# Designing an antibody against ThiS, mutation by mutation

The target is the sulfur carrier protein ThiS from Fusobacteriota, or possibly one domain of it: MAVTINGLIEKNVIGKTIEELINMKKLEKKSLIVEYNYNILKKENWDSTIIDDKDNIELLNFVGGG

The starting binder is an antibody Fv: VH: EVQLQQSGPELVKPGASVKMSCKASGYDFEDHRMHWNKQSHGKSLEWIGYIMPIIGRTGYNHKFKGKATLTVDKSSSTAYMDVRTLTSEDSAVYYCGRVYGNSGIYWGQGTTLTVSS VL: DVLMTQTPLSLPVSLGDQASISCRSSQTLLSLAGNNLLEWYLQKPGQSPKLLIYKASNRASGVPDRFSGSGSGTDFTLKISRVEAEDLGVYYCFQRLHSPLTFGGGTKLEIK

The two are predicted to dock like this:
């Protein structure tokens, strides 16, 4: 069972929401863009999207260190 | 319904540049990567690269780095590809394609580029 | 670059026959998350490619169940259980795991 976040395997995230993942990593939310399984995931859906086995997640900042 | 409408055929001379377009409708343009592919006559497909419209991030096939430049205009939901320093090897059909989640690529109709002296 | 080798290059069939197309990759297409990032496309004459199969075995929306994909790692197969006239064209496999993304050389399905 594996989830990929920014190209790296992450363990112990299955069952958490995307919002919980962001909080765990202490990421600044205003400039954060989430691509969940190759689609942009809007902020309003972060807390309703549950991470599952084999998910691919990209946590992206705006260019310039937002 | 999703549509990708590509610009019309181009006949250009060697050494010139061309900029072709891919206008998207029927989905939220910012939410999905746009890929570009090349198909030379009678040959297989080659992946050129992608662009993420929401932030303008690109990734290129090393074979096309410096040859192709991918951009978007979010206000018109249009992706562009600029191909520079044209040679006869650049003669091909060029496709844009939208990635939808894990479900692969939906392709435009293609733009035919002919480079002839 | 990951080499994608399709066999056969040409596959002549009669309507109603079974057809089987192979795609082999020079590197595994099984992602660290356990997905086989292999797609199949059909390009009919004069048309752009159309998605048939994603993640090795999932049919795209609207694709008839006579199309099935199988395989894992480096060895993949597309099967058509009963070929119809609308199935004729060139089939491509495509990998989305390794940059640069790469296509197979194509398999032309044509009438005997």
């Amino acid at each position: 069972m594996a989830v990929t976040i920014n190209g790296l395997i992450e363990k112990n995230v299955i069952g958490k929401t995307i919002e919980e993942l962001i909080n765990m990593k202490k990421l600044e939310k205003k400039s954060l863009i989430v691509e969940y399984n190759y689609n942009i995931l809007k902020k309003e859906n972060w807390d309703s999207t549950i991470i599952d086995d084999k998910d691919n997640i990209e946590l992206l900042n705006f260019v310039g260190g937002g | 319904e999703v549509q990708l409408q590509q610009s019309g055929p181009e006949l250009v001379k060697p050494g010139a540049s061309v900029k072709m377009s891919c206008k998207a409708s029927g989905y939220d343009f910012e939410d999905h990567r746009m890929h570009w592919n090349k198909q030379s006559h009678g040959k297989s497909l080659e992946w050129i690269g992608y662009i993420m419209p929401i932030i303008g991030r690109t990734g290129y096939n090393h074979k096309f780095k410096g040859k192709a430049t991918l951009t978007v205009d979010k206000s018109s939901s249009t992706a562009y590809m600029d191909v520079r320093t044209l040679t006869s090897e650049d003669s091909a059909v060029y496709y844009c394609g939208r990635v939808y989640g894990n479900s692969g690529i939906y392709w435009g109709q293609g733009t035919t580029l002919t480079v002839s002296s | 670059d990951v080499l994608m080798t399709q066999t056969p290059l040409s596959l002549p069939v009669s309507l109603g026959d079974q057809a089987s197309i192979s795609c082999r990759s020079s590197q595994t297409l099984l992602s660290l998350a356990g997905n086989n990032l292999l797609e199949w496309y059909l390009q009919k004459p004069g048309q752009s490619p159309k998605l048939l199969i994603y993640k090795a075995s999932n049919r795209a929306s609207g694709v008839p169940d006579r199309f099935s994909g199988s395989g894992s790692g480096t060895d993949f197969t597309l099967k058509i259980s009963r070929v119809e006239a609308e199935d004729l064209g060139v089939y491509y496999c495509f990998q989305r795991l390794h940059s640069p993304l790469t296509f197979g050389g194509g398999t032309k399905l044509e009438i005997k």

Binder residues are marked VH or VL and numbered sequentially along each chain; unmarked residues belong to the target. The VH loops meet strand residues Ile33, Glu35, Leu60 and Phe62, along with the loop from Tyr38 to Lys42. VL CDR1 reaches Ile9 and Lys54.

Every structure and binding outcome here is computed rather than measured. Each mutant is made from, and compared with, the current lead, the best design so far.

## VH Arg33Lys and VH Gly101Ala

Problem: VH Arg33 in CDR1 forms a salt bridge with Glu35, and VH Gly101 in CDR3 hydrogen-bonds through its backbone to Asn39. Do VH Arg33Lys and VH Gly101Ala together reduce predicted binding?

Solution: Yes, they reduce it greatly. The mutant cannot be placed reliably on the target, and this pairing alone cannot tell us which mutation is responsible.

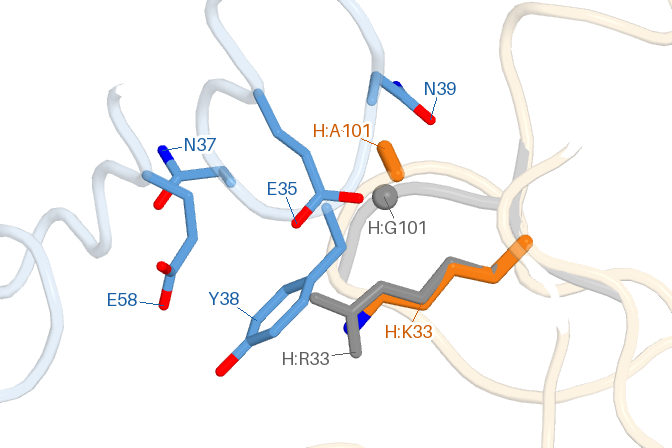
VH Arg33Lys and VH Gly101Ala are overlaid on the lead's pose near Glu35 and Asn39, with old side chains gray, new ones orange and target residues blue. These views use one predicted model apiece and draw its polar contacts as dashes; the text follows the consensus of the predictions, so the two can differ.

## VH Arg33Gln

Problem: Tell me if VH Arg33Gln, which puts a neutral amide opposite Glu35, compromises predicted binding.

Solution: Yes, it is severely compromised, and no dependable pose emerges. Glutamine can donate hydrogen bonds, but probably lacks the charge and reach to replace the salt bridge.

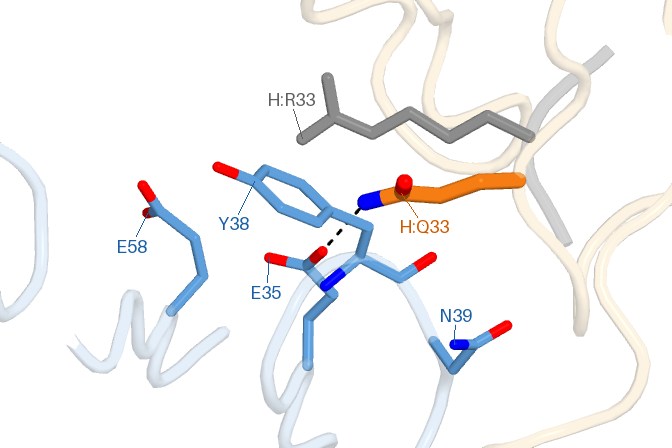
VH Arg33Gln is shown with Glu35, Tyr38, Asn39 and Glu58.

## VH Ile55Trp

Problem: VH Ile55 in CDR2 rests against Ile33 and Phe62. True or false: compared with the current lead, VH Ile55Trp changes predicted binding very little.

Solution: False; it deteriorates sharply. The pose becomes uncertain, so we can only infer that the indole ring is too bulky for this hydrophobic patch.

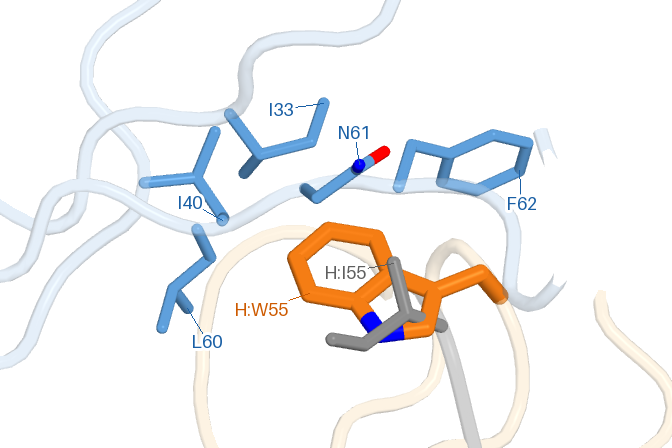
VH Ile55Trp is shown with Ile33, Ile40, Leu60 and Phe62.

## VH Arg33Ala

Problem: VH Arg33Ala trims Glu35's salt-bridge partner to a methyl group. Is this mutant expected to bind worse?

Solution: Yes, far worse, with no trustworthy pose. Alanine presumably leaves the acid unpaired and opens a gap.

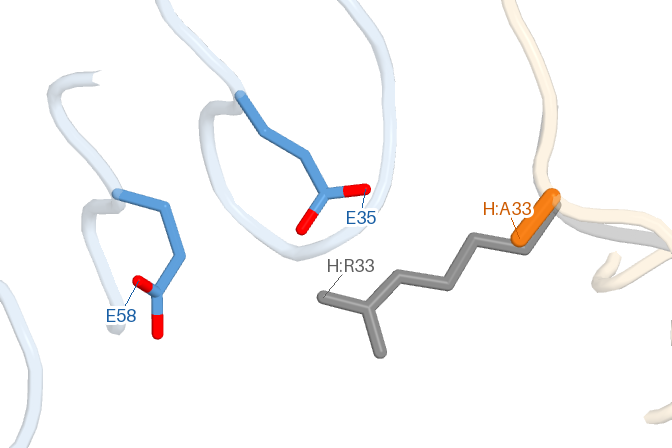
VH Arg33Ala is overlaid on the lead's pose beside Glu35 and Glu58.

## VH Arg33Lys

Problem: On its own, VH Arg33Lys keeps a positive charge opposite Glu35. Does it improve complementarity at the interface?

Solution: No, predicted binding worsens greatly and the pose is unresolved, even with VH Gly101 untouched. Charge alone seems insufficient. Arginine reaches farther, and its flat guanidinium can engage both oxygens of a carboxylate.

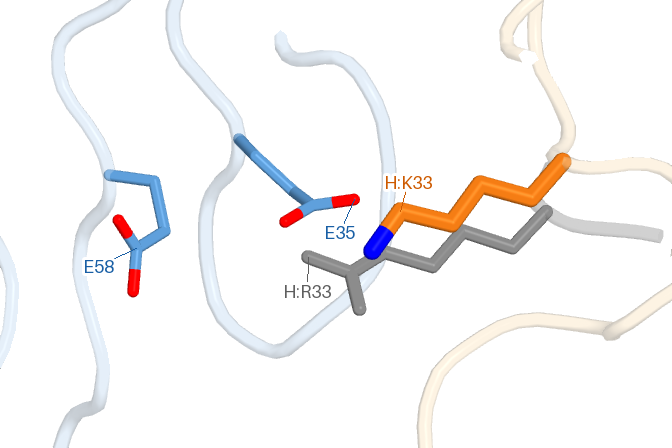
VH Arg33Lys is shown with Glu35 and Glu58.

## VH Ile55Leu

Problem: VH Ile55Leu swaps the side chain lying on Ile33 and Phe62 for its isomer. Does it reduce predicted binding?

Solution: Yes, it reduces it, though less than tryptophan does. The pose is again unreliable. Since the size is unchanged, shape probably matters too: isoleucine branches closer to the backbone.

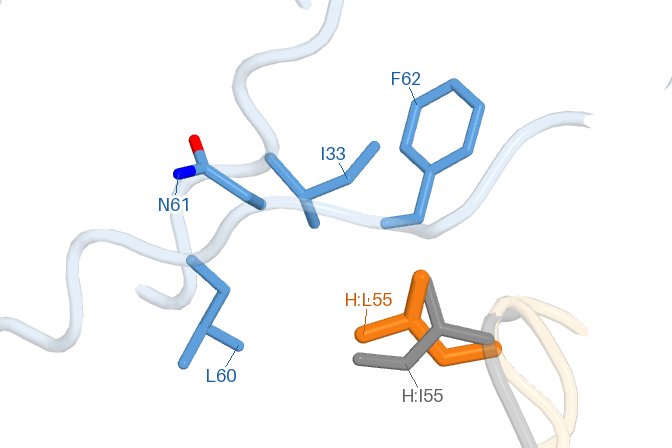
VH Ile55Leu is shown with Ile33, Leu60 and Phe62.

## VH His32Ile

Problem: VH His32 in CDR1 lies against Asn39 and hydrogen-bonds to it. Tell me if VH His32Ile compromises predicted binding.

Solution: Yes, badly, and the model settles on no clear pose. Isoleucine's side chain cannot hydrogen-bond, which likely deprives the Asn39 amide of a partner.

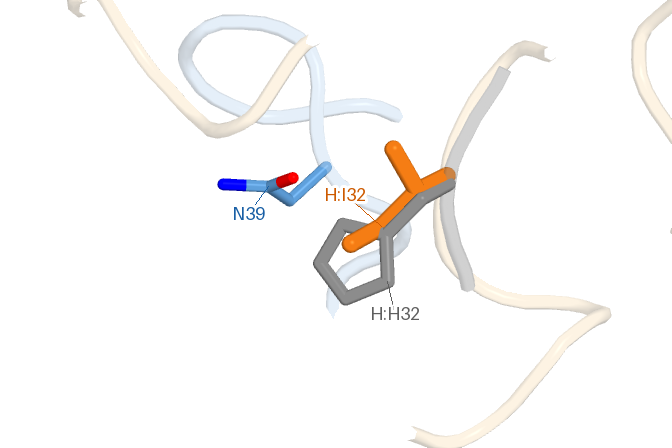
VH His32Ile is shown with Asn39.

## VL Ala33Glu

Problem: VL Ala33 in CDR1 touches Lys54. True or false: VL Ala33Glu changes predicted binding very little.

Solution: False; it improves, and this mutant becomes the current lead. The glutamate keeps the Lys54 contact, extends to Val3 and Thr4, and hydrogen-bonds to Thr4. That added reach probably explains the gain. The nearby positive charge may help, although no salt bridge appears.

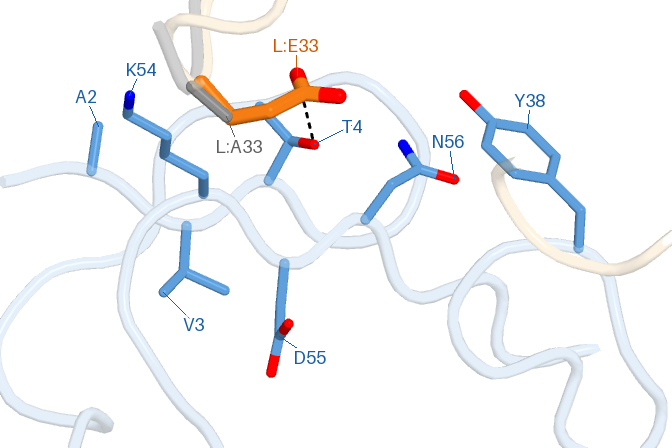
VL Ala33Glu is shown with Val3, Thr4 and Lys54.

## VL Leu37Tyr

Problem: VL Leu37, also in CDR1, only grazes Tyr38. Is the VL Leu37Tyr mutant expected to bind worse?

Solution: No, better, and the mutation joins VL Ala33Glu in the current lead. VL Tyr37 now sits against Tyr38, suggesting that the larger aromatic side chain spans a gap leucine left open.

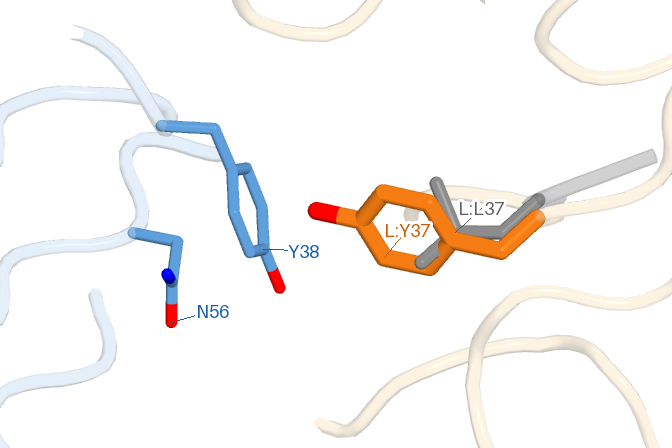
VL Leu37Tyr is shown with Tyr38 and Asn56.

## VH Ile55Phe

Problem: In the current lead, VH Ile55 contacts Phe62. Does VH Ile55Phe improve complementarity there?

Solution: No, predicted binding worsens sharply, leaving no credible pose. Aromatic rings often pair well, but tryptophan, leucine and phenylalanine together suggest that this spot needs isoleucine's compact, branched shape.

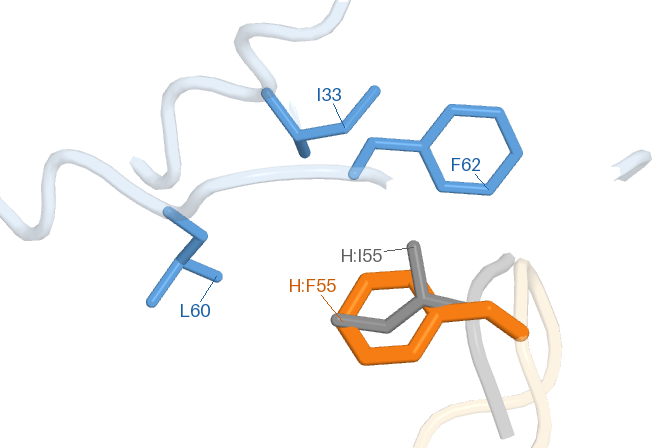
VH Ile55Phe is shown with Ile33, Leu60 and Phe62.

## VH Asn102Arg

Problem: VH Asn102 in CDR3 now nestles against Asn37, and their backbones share a hydrogen bond. Does VH Asn102Arg reduce predicted binding?

Solution: Yes, it reduces it. Arginine contacts Asn37 and Tyr38 and hydrogen-bonds to the Lys54 backbone. However, the backbone bond to Asn37 disappears, as does VH Asp31's packing against Ile40. Accommodating the long side chain may shift the loops.

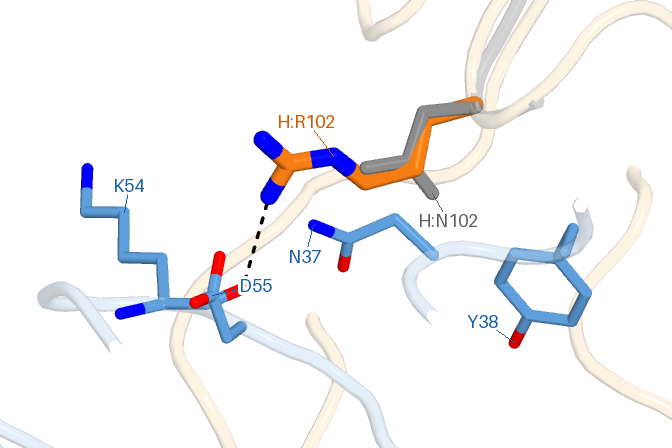
VH Asn102Arg is shown with Asn37, Tyr38 and Lys54.

## VH Tyr100Glu

Problem: VH Tyr100 in CDR3 just brushes Asn39. Tell me if VH Tyr100Glu compromises predicted binding.

Solution: It doesn't; it strengthens it, and the mutation is carried forward. The glutamate hydrogen-bonds to Asn39, while VH Asn102 gains another hydrogen bond to Asn37. A carboxylate is a good acceptor, and likely suits this amide better than a loosely touching ring.

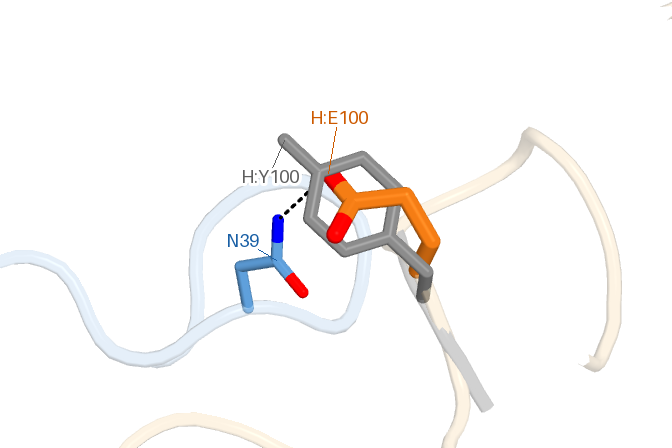
VH Tyr100Glu is shown with Asn39.

## VH Asn102Pro

Problem: VH Asn102 lies against Asn37 and now makes two hydrogen bonds to it, one between backbones. True or false: VH Asn102Pro changes predicted binding very little.

Solution: False; it deteriorates. Proline, which has no backbone NH or polar side chain, still touches Asn37 but makes neither bond. VL Tyr37 gains a hydrogen bond to Tyr38, but VH Glu100 loses its bond to Asn39 and VH Arg33 its contact with Tyr38. As with arginine, losing the backbone pairing is a plausible cause.

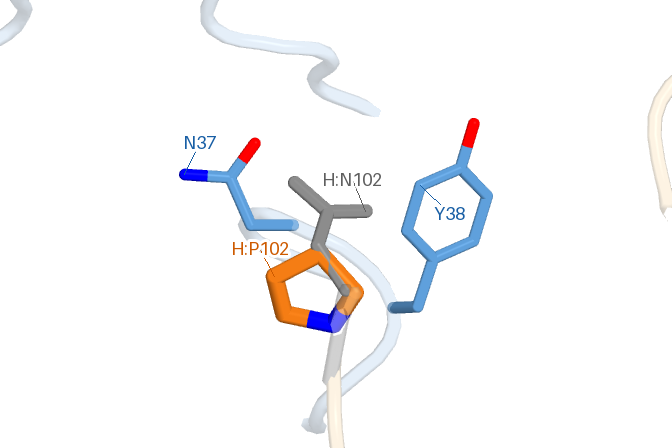
VH Asn102Pro is shown with Asn37 and Tyr38.

## VH Asp31Leu and VH Val99Ala

Problem: VH Asp31 in CDR1 forms a salt bridge with Lys42, leans on Ile40 and shares a backbone hydrogen bond with it. VH Val99 in CDR3 skims Tyr38 and Asn39. Is a mutant with VH Asp31Leu and VH Val99Ala expected to bind worse?

Solution: No, better, and both mutations enter the current lead. Leucine keeps the backbone bond and packs against Ile40 and Lys42, while alanine only grazes Asn39. VH Asn102 gains contact with Tyr38 and loses its additional hydrogen bond to Asn37. Hydrophobic packing may compensate for the lost salt bridge, or alanine may give CDR3 room; neither mutation can be credited alone.

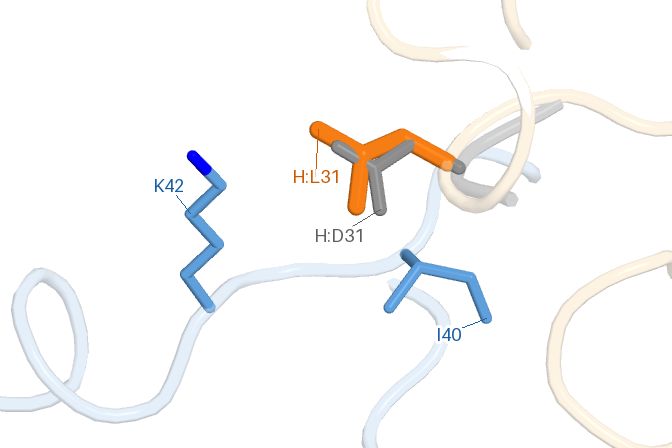
VH Asp31Leu is shown with Ile40 and Lys42.

## VH His32Gly

Problem: VH His32 still hydrogen-bonds to Asn39. Does VH His32Gly improve complementarity at the interface?

Solution: No, predicted binding worsens greatly, and the pose is left in doubt. Glycine and isoleucine differ widely in size, yet neither offers a polar side chain, which points to the lost hydrogen bond.

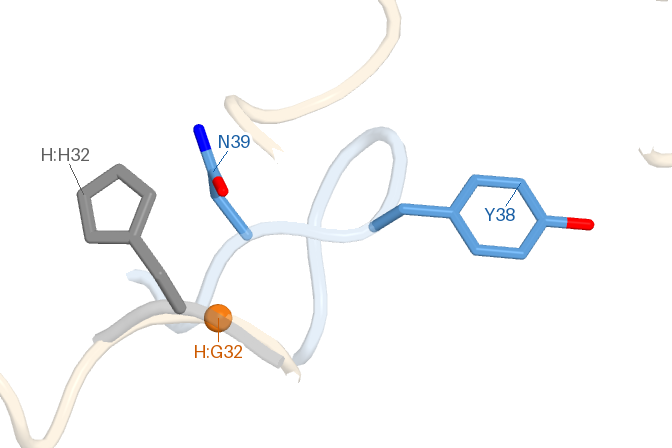
VH His32Gly is overlaid on the lead's pose beside Tyr38 and Asn39.

## VL Gly34Thr

Problem: VL Gly34 in CDR1 now makes only faint contact with Lys54. Does VL Gly34Thr reduce predicted binding?

Solution: Yes, by a large margin. Threonine packs against Ala2 and Lys54, but VH Arg33 loses its packing with Tyr38, VH Ile54 with Ile33, and VH Asn102 with Asn37. A branched residue may distort this loop or tilt the whole antibody.

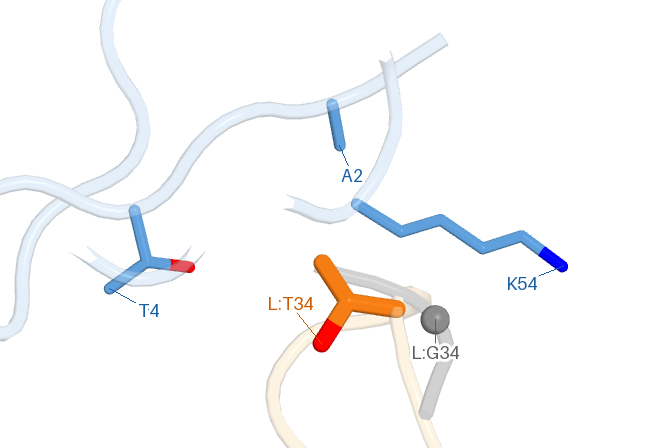
VL Gly34Thr is shown with Ala2, Thr4 and Lys54.

## What the target wants

The best design carries VL Ala33Glu, VL Leu37Tyr, VH Tyr100Glu, VH Asp31Leu and VH Val99Ala. It is predicted to bind far better than the start, with a confidently modelled interface.

Its sequence is: VH: EVQLQQSGPELVKPGASVKMSCKASGYDFELHRMHWNKQSHGKSLEWIGYIMPIIGRTGYNHKFKGKATLTVDKSSSTAYMDVRTLTSEDSAVYYCGRAEGNSGIYWGQGTTLTVSS VL: DVLMTQTPLSLPVSLGDQASISCRSSQTLLSLEGNNYLEWYLQKPGQSPKLLIYKASNRASGVPDRFSGSGSGTDFTLKISRVEAEDLGVYYCFQRLHSPLTFGGGTKLEIK

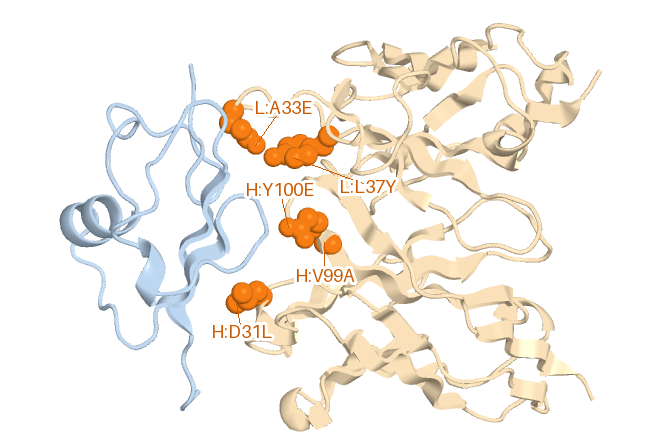
The final complex shows the target in pale blue, the binder in pale orange and the mutated side chains as orange spheres.

The predictions favor a polar core: arginine at VH 33 for Glu35, histidine at VH 32 and glutamate at VH 100 for Asn39, and asparagine at VH 102, its backbone paired with Asn37. VH Gly101 adds a backbone bond to Asn39.

Around that core, they favor isoleucine at VH 55 against Phe62, tyrosine at VL 37 against Tyr38, and glutamate at VL 33 reaching Thr4. Leucine at VH 31 fits against Ile40 and Lys42, though its support comes only in combination with alanine at VH 99. VH Met52 on Leu60, VH Ile54 on Ile33 and Ile40, and VH Asp28's salt bridge to Lys42 complete the VH side, but remain untested.

The predictions discourage replacing VH Arg33, even with lysine, removing the polar side chain at VH 32, and putting leucine or aromatics at VH 55. They also disfavor arginine or proline at VH 102 and threonine in place of VL Gly34. New contacts appear worthwhile when the rest of the interface stays largely in place.